# Side-chain replacements in a minibinder for 3-hydroxybutyryl-CoA dehydrogenase

The target is 3-hydroxybutyryl-CoA dehydrogenase from Lactobacillaceae.

Target sequence: MSQSKTDKDLPKMFEKYSREIGMVPLLVNKEQPGYILNSLLVPFVTVGIQLWVKGISDPKTIDKTWMIATGSPMGPFGFIDMIGLRTVYEINKMSNDPTSQKAAELLKKMIDNGEIGVESGKGFYTYPNPDFKKADFLK

Starting binder sequence: SKEVEEQFESIKKQMREAIEKGDVVEAKKVLNAAKRFVKDNPDYNPEKRTRFLLQVFFFEEMVRLLLNQ

In silico complex, binder last:
């Protein structure tokens, strides 16, 4: 096996990916790029949750669809796990619409079971080595 | 290290409390503190630092929602 542990250790892969695209220095040192990223990421995660809550599909299938269509290394539920379920819960709880309130209910159930995301080792996926990094995930 | 970790958790708690209270003035103050904390600790655990920054982006949107009530 010629690869380092980082290719099979998803927490290290998230860290590596973030550094390679310069996310943290760009976002801290440039206010305008932070605004752009926030304007794209928050709606992306929100729409992903809404597909789940409306019964269109399950989290893994939604993530697979996005990853296959775009070549992205993860979908909205992988992002929710990276951000943390508590943070995503709170913004949905603030929204008055029924879909957001139902999303908050479902996230609360997961949070109450200790499923916080990468931080706790479990969210929509289990860490390290979540299913979306496994060779057979996209087929 | 331990002191940085404690500050990290303190700011997260302050963000949650400000949103729960609907206190826009405090929420803006905590938002600025959170951004400065990330800038002041460039060598802190990159994974945790990145996760915290993404959490700050969601907090910033929550502050905007409070302003537009």
């Amino acid at each position: 096996m010629s690869q380092s542990k980082t290719d099979k250790d998803l927490p290290k892969m998230f860290e590596k990916y973030s550094r390679e695209i310069g996310m943290v220095p760009l976002l801290v040192n440039k206010e305008q790029p932070g605004y752009i990223l926030n304007s794209l990421l928050v709606p992306f995660v929100t729409v992903g949750i809404q597909l789940w809550v409306k019964g269109i599909s399950d989290p893994k299938t939604i993530d697979k669809t996005w990853m296959i269509a775009t070549g992205s290394p993860m979908g909205p539920f992988g992002f929710i796990d990276m951000i943390g379920l508590r943070t995503v819960y709170e913004i949905n709880k603030m929204s008055n619409d029924p879909t957001s309130q139902k999303a908050a209910e479902l996230l609360k159930k997961m949070i109450d079971n200790g499923e916080i995301g990468v931080e706790s080792g479990k969210g929509f996926y289990t860490y390290p080595n979540p299913d979306f990094k496994k060779a057979d995930f996209l087929k | 290290s331990k002191e940085v970790e404690e500050q990290f958790e303190s700011i997260k708690k302050q963000m949650r409390e400000a949103i729960e209270k609907g206190d826009v003035v405090e929420a803006k103050k905590v938002l600025n503190a959170a951004k400065r904390f990330v800038k002041d600790n460039p060598d802190y655990n990159p994974e945790k630092r990145t996760r915290f920054l993404l959490q700050v982006f969601f907090f910033e949107e929550m502050v905007r929602l409070l302003l537009n009530q």

All structures here, and all verdicts on whether binding rises, falls or holds steady, are computed rather than measured.

## Trial 1

The starting binder receives p.Lys39Leu, p.Glu47Arg, p.Leu54Ile and p.Gln55Leu. Its Lys39 rests on target Val28, Glu47 grazes target Val118, and Leu54 lies against target Met82 and Ile83. Binder Gln55 touches target Ile83 and Thr87 and hydrogen-bonds to the Ile83 backbone.

The variant ranks worse and is dropped. It has no reliable pose. Leucine cannot keep the glutamine's hydrogen bond, which may matter, but no replacement is isolated.

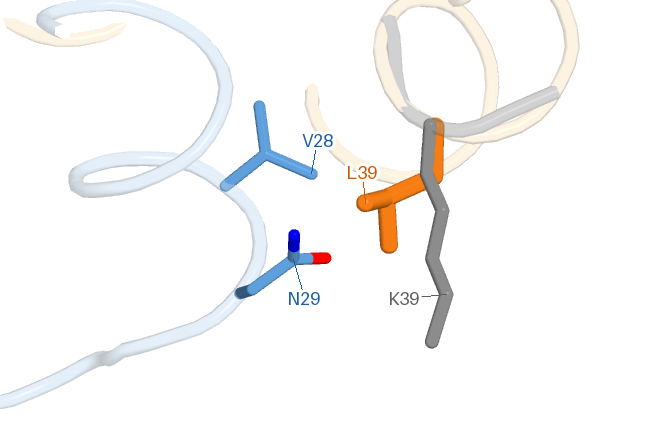
Replacement p.Lys39Leu, overlaid on the earlier pose, with the old side chain gray, the new one orange, and target Val28 and Asn29 blue. These views use one predicted model apiece and draw its polar contacts as dashes; some don't hold up in repeat predictions, and the text doesn't count them.

## Trial 2

Replacements p.Gln55Lys and p.Phe57Met both lie in helix 3. Binder Gln55 bonds to the backbone of target Ile83, while Phe57 meets target Leu27, Gly34, Leu37 and Asn38.

The pair is predicted to improve binding and gives the best design so far. Lys55 keeps the backbone bond and adds a salt bridge to target Glu119. Met57 trades target Gly34 for Leu41. Charge pairing or a flexible fit among the leucines could explain the gain.

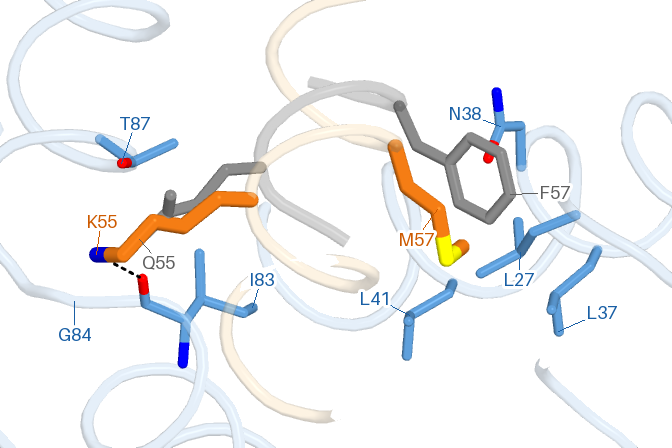
Replacements p.Gln55Lys and p.Phe57Met, with target Leu27, Leu37, Asn38, Leu41, Ile83 and Thr87.

## Trial 3

Two charges leave helix 3 through p.Glu47Gln and p.Arg49Gln. In the best design so far, Glu47 rests on target Pro11 and Arg49 brushes target Val24.

The calculation disfavors the pair, so neither is kept. Neither glutamine holds a steady target contact. The original charges may help position this end of the helix.

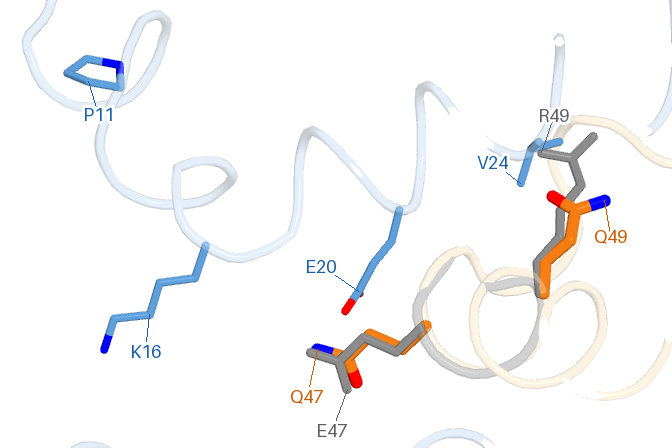
Replacements p.Glu47Gln and p.Arg49Gln, with target Pro11, Lys16, Glu20 and Val24.

## Trial 4

This trial combines p.Arg16Leu, p.Glu47Arg, p.Leu53Lys and p.Arg64Lys. Binder Arg16, in helix 1, sits near the like charge of target Arg86. In helix 3, Glu47 touches target Pro11, Leu53 touches target Leu27, and Arg64 skims target Tyr35 and Asn38.

The variant is expected to be a much weaker binder and is discarded. Its placement is uncertain. One plausible cost is putting a charged lysine where leucine meets hydrophobic target Leu27.

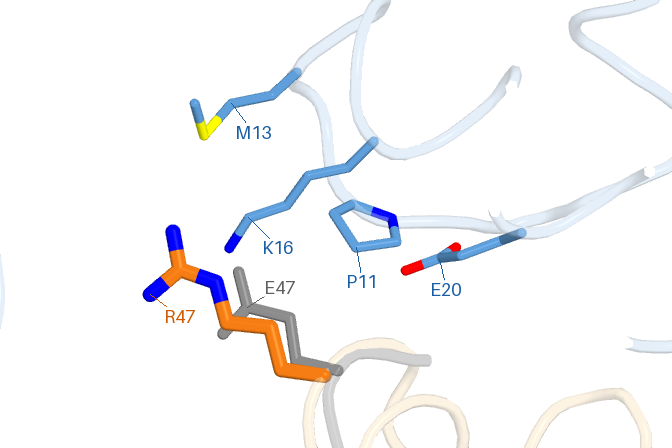
Replacement p.Glu47Arg, overlaid on the earlier pose, with target Pro11, Met13, Lys16 and Glu20.

## Trial 5

Replacements p.Glu47Leu and p.Glu60Lys remove two acidic side chains from helix 3. Binder Glu47 contacts target Pro11, and Glu60 hydrogen-bonds to target Asn38.

Together they are expected to reduce affinity greatly, so both glutamates stay. No dependable pose emerges. Lysine cannot accept a hydrogen bond as glutamate does, which might disrupt the link to target Asn38, although either replacement could be responsible.

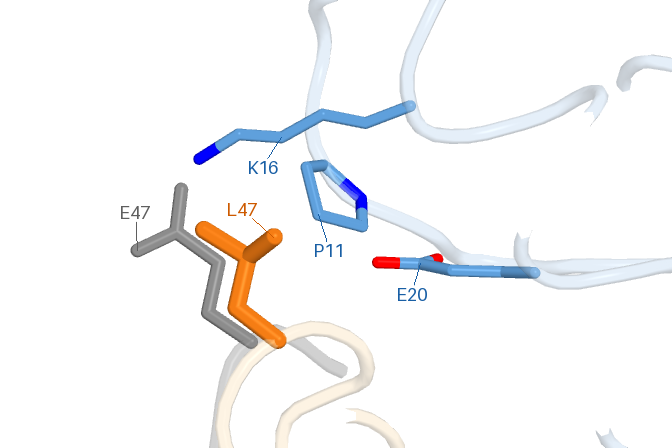
Replacement p.Glu47Leu, overlaid on the earlier pose, with target Pro11, Lys16 and Glu20.

## Trial 6

Helix 3 takes p.Glu47Lys, p.Phe58Ile, p.Arg64His and p.Leu65Phe. Binder Glu47 touches target Pro11, and Phe58 spans target Val42, Val45, Ile83, Thr87 and Ile91. Binder Arg64 grazes target Tyr35 and Asn38, while Leu65 covers target Ile91 and Met94.

This combination ranks far worse and is set aside. It cannot be placed with confidence. Redistributing bulk along the helix may spoil the fit, but the charge changes are also candidates.

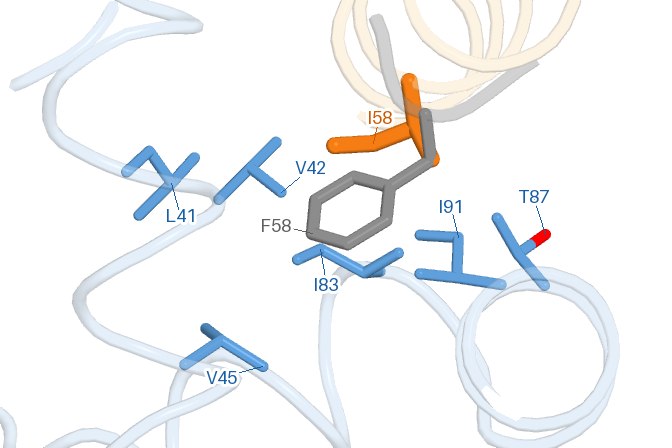
Replacement p.Phe58Ile, with target Leu41, Val42, Val45, Ile83, Thr87 and Ile91.

## Trial 7

Here p.Ile19Arg accompanies p.Lys55Leu. Binder Ile19, in helix 1, leans on target Met94. Binder Lys55 bonds to the target's Ile83 backbone and pairs with its Glu119.

The replacements are predicted to impair binding severely and are not kept. The pose is unresolved, but both look chemically costly: arginine brings charge to a hydrophobic contact, and a leucine side chain can make neither of lysine's polar interactions.

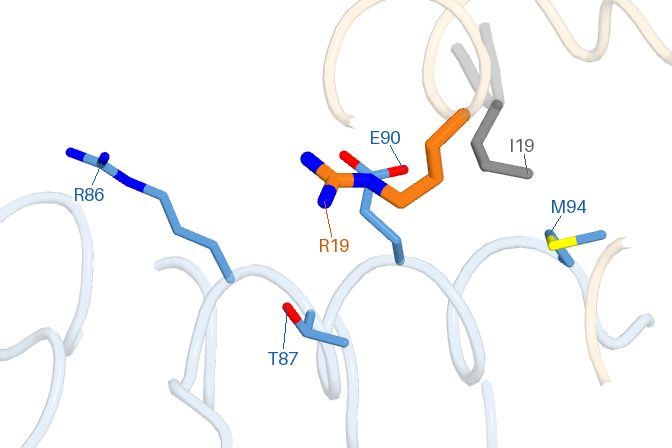
Replacement p.Ile19Arg, overlaid on the earlier pose, with target Arg86, Thr87, Glu90 and Met94.

## Trial 8

The single replacement p.Thr50Leu alters a helix 3 residue that only brushes target Met82.

The ranking is about the same, and the best design so far retains Thr50. Leu50 reaches target Ser18, a small polar residue that probably offers leucine little hydrophobic surface to bury.

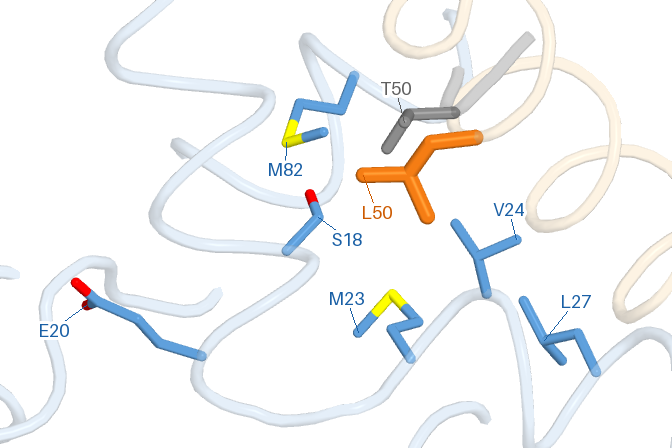
Replacement p.Thr50Leu, with target Ser18, Met23, Val24, Leu27 and Met82.

## Trial 9

Near the end of helix 3, p.Leu65Lys changes a side chain lying against target Ile91 and Met94.

This replacement is expected to enhance affinity and joins the best design so far. Lys65 touches the same target residues, so the contacts do not explain the gain. Perhaps its hydrocarbon stem preserves the packing while its charged tip suits the nearby solvent.

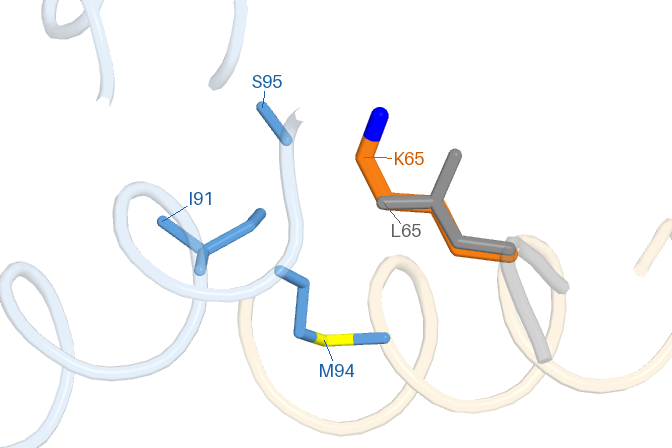
Replacement p.Leu65Lys, with target Ile91, Met94 and Ser95.

## Trial 10

The binder receives p.Phe8Lys in helix 1 and p.Thr50Leu, p.Phe58Ile and p.Phe59Tyr in helix 3. Its Phe8 and Phe59 have no lasting target contact, Thr50 now skims target Phe14 and Ser18, and Phe58 spans target Val42, Val45, Ile83, Thr87 and Ile91.

The calculation favors the set, and all four replacements carry forward. Leu50 meets target Met82, while Ile58 gives up the target valines but keeps its other partners. Binder Tyr59, Met62 and Lys55 all gain contact with target Thr87, with Lys55 also forming a hydrogen bond to it. Binder Leu54 loses target Ile83.

A closer fit around target Thr87 may be the benefit, though no single replacement earns the credit. Context matters: p.Phe58Ile also belongs to the disfavored set in trial 6, and p.Thr50Leu alone is neutral.

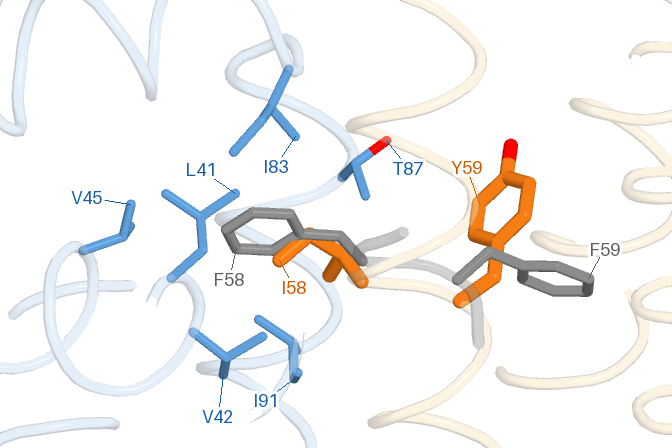
Replacements p.Phe58Ile and p.Phe59Tyr, with target Val42, Val45, Ile83, Thr87 and Ile91.

## Trial 11

Replacements p.Gln7Lys in helix 1 and p.Val25Ala in helix 2 affect residues that make no consistent contact with the target.

Predicted binding is essentially unchanged, and neither is adopted. The new side chains also fail to engage the target, which probably explains the lack of effect.

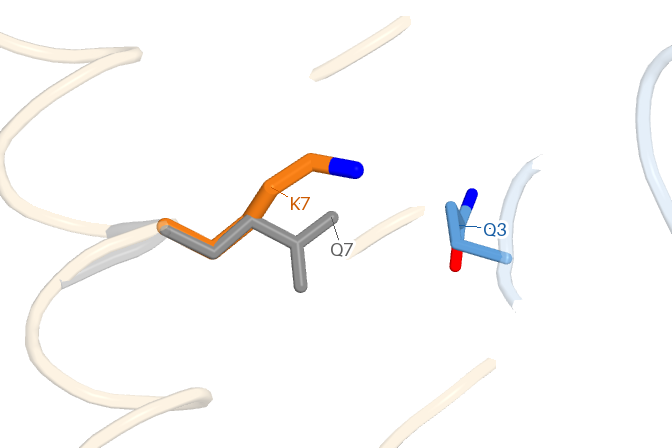
Replacement p.Gln7Lys, with the old binder overlaid on the new pose and target Gln3 drawn.

## Trial 12

Replacement p.Met62Gln changes a helix 3 residue nestled among target Thr87, Glu90, Ile91 and Met94.

The variant is expected to be a far weaker binder, so Met62 stays. No trustworthy pose is found, but here the loss traces to one replacement. Glutamine is about as long as methionine, which suggests that its polar amide is unsuited to this largely hydrophobic contact.

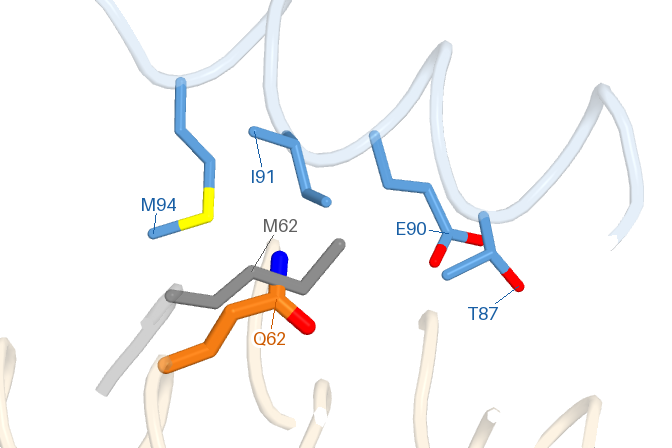
Replacement p.Met62Gln, with target Thr87, Glu90, Ile91 and Met94.

## Trial 13

In helix 2, p.Lys39Met replaces a side chain in glancing contact with target Val28.

The variant ranks about level with the best design so far and is not retained. Met39 settles against target Val28, and binder Leu50 gains target Phe14. These added contacts may be too peripheral to matter.

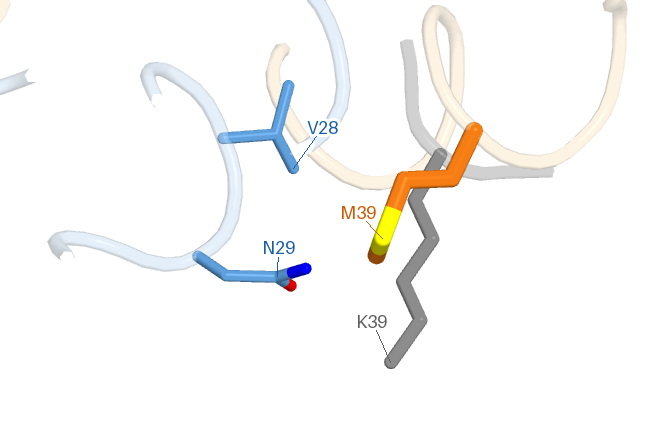
Replacement p.Lys39Met, with target Val28 and Asn29.

## Trial 14

This trial pairs p.Glu60Arg with p.Met62Leu. Binder Glu60 now only grazes target Asn38, whereas Met62 contacts target Thr87, Glu90, Ile91 and Met94.

The pair is strongly disfavored by the calculation and is dropped. Without a reliable pose, the cause stays open. Branched leucine may fit less well than methionine, or a positive charge at binder position 60, also present in trial 5, may be unwelcome.

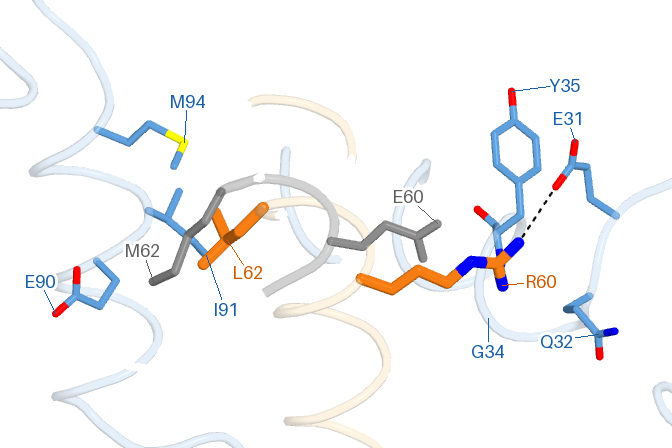
Replacements p.Glu60Arg and p.Met62Leu, with target Glu31, Tyr35, Glu90, Ile91 and Met94.

## Trial 15

Replacement p.Ile19Leu moves the branch point of a helix 1 side chain that rests on target Met94.

It is predicted to impair binding, and Ile19 remains. Leu19 has no steady target contact, and binder Met62 loses target Thr87. Since the two side chains are hydrophobic isomers, shape is the likely cause.

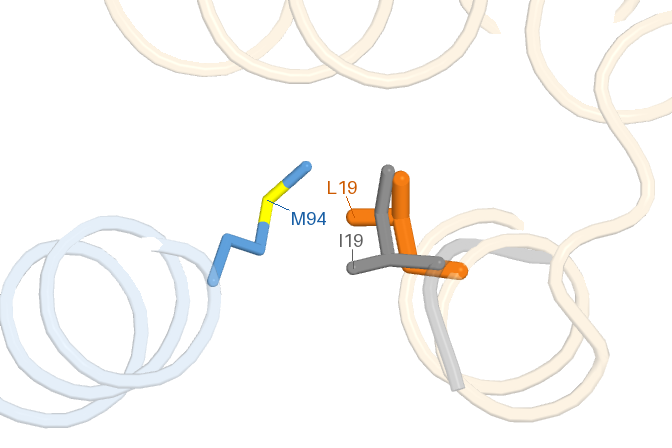
Replacement p.Ile19Leu, with target Met94.

## Trial 16

Aromatic rings enter helix 3 through p.Leu53Tyr and p.Met62Phe. Binder Leu53 lies among target Val24, Leu27 and Val28, and Met62 among target Thr87, Glu90, Ile91 and Met94.

The variant ranks far worse and is discarded. The binder shifts: Tyr53 merely brushes target Gly34, and Phe62 keeps only target Ile91 and Met94. Binder Lys55 loses its hydrogen bond to target Thr87, and binder Glu61 and Lys65 leave target Ile91. One or both rings may be too bulky for the earlier fit.

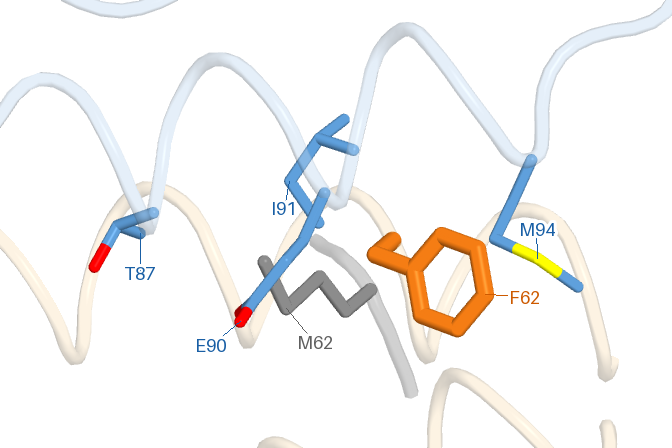
Replacement p.Met62Phe, with target Thr87, Glu90, Ile91 and Met94.

## Trial 17

Here p.Glu47Ser accompanies p.Met57Phe, which restores the starting residue. Binder Glu47 no longer has a steady target contact, while Met57 touches target Leu27, Leu37, Asn38 and Leu41.

Expected affinity stays about the same, and the best design so far stands. Ser47 skims target Tyr17. Phe57 meets target Gly34, Leu37 and Asn38, and its backbone hydrogen-bonds to that asparagine. The site seems to accept either hydrophobic residue, which hints, without proof, that Lys55 matters more in trial 2.

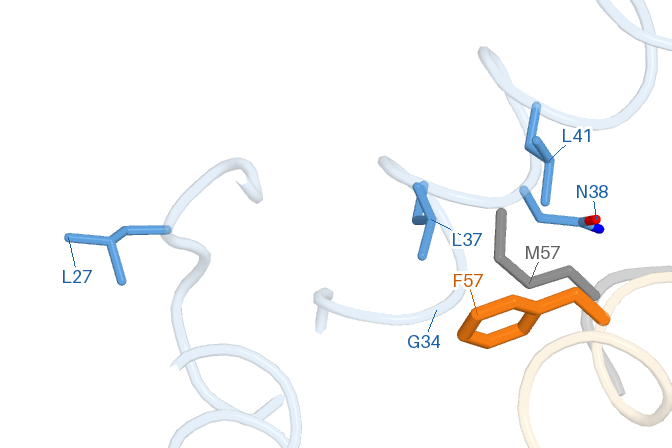
Replacement p.Met57Phe, with target Leu27, Gly34, Leu37, Asn38 and Leu41.

## What this target wants from a binder

The overall best design comes from trial 10 and ranks far better than the start. It carries p.Phe8Lys, p.Thr50Leu, p.Gln55Lys, p.Phe57Met, p.Phe58Ile, p.Phe59Tyr and p.Leu65Lys.

Final binder sequence: SKEVEEQKESIKKQMREAIEKGDVVEAKKVLNAAKRFVKDNPDYNPEKRLRFLLKVMIYEEMVRKLLNQ

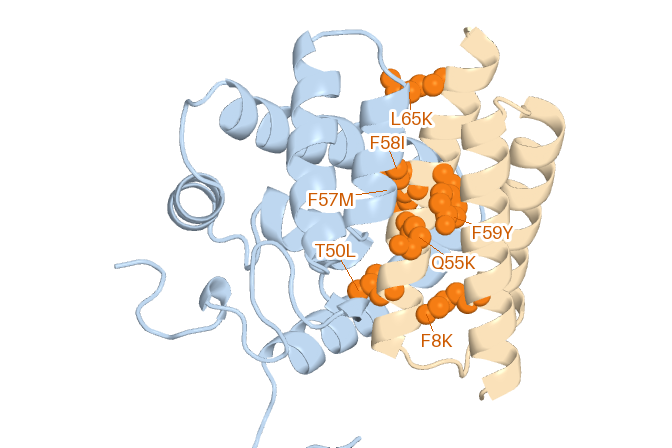
The whole final complex, with the target pale blue, the binder pale orange, and side chains that differ from the start as orange spheres.

The predictions favor an interface carried by a largely hydrophobic face of helix 3, supported by helix 1. Single replacements give the clearest lessons, all around target Met94. Binder position 62 prefers flexible, nonpolar methionine to glutamine, position 19 prefers isoleucine to leucine, and position 65 prefers lysine to leucine. In the final model, that lysine also hydrogen-bonds to target Ser95.

Evidence from grouped replacements is less certain. It favors a long hydrogen-bond donor at binder position 55, where lysine reaches the target's Ile83 backbone and Thr87, with binder Ile58 and Tyr59 packed alongside. It also supports leucine at binder position 53 against target Val24, Leu27 and Val28, and either methionine or phenylalanine at binder position 57. Binder Leu50 and Leu54 cover target Met82.

The predictions disfavor designs with leucine at binder position 55, a charged or aromatic residue at 53, a positive charge at 60, or any tested replacement at 19 or 62. Extra hydrophobic contact at the margins, as at binder position 39, brings no predicted gain by itself.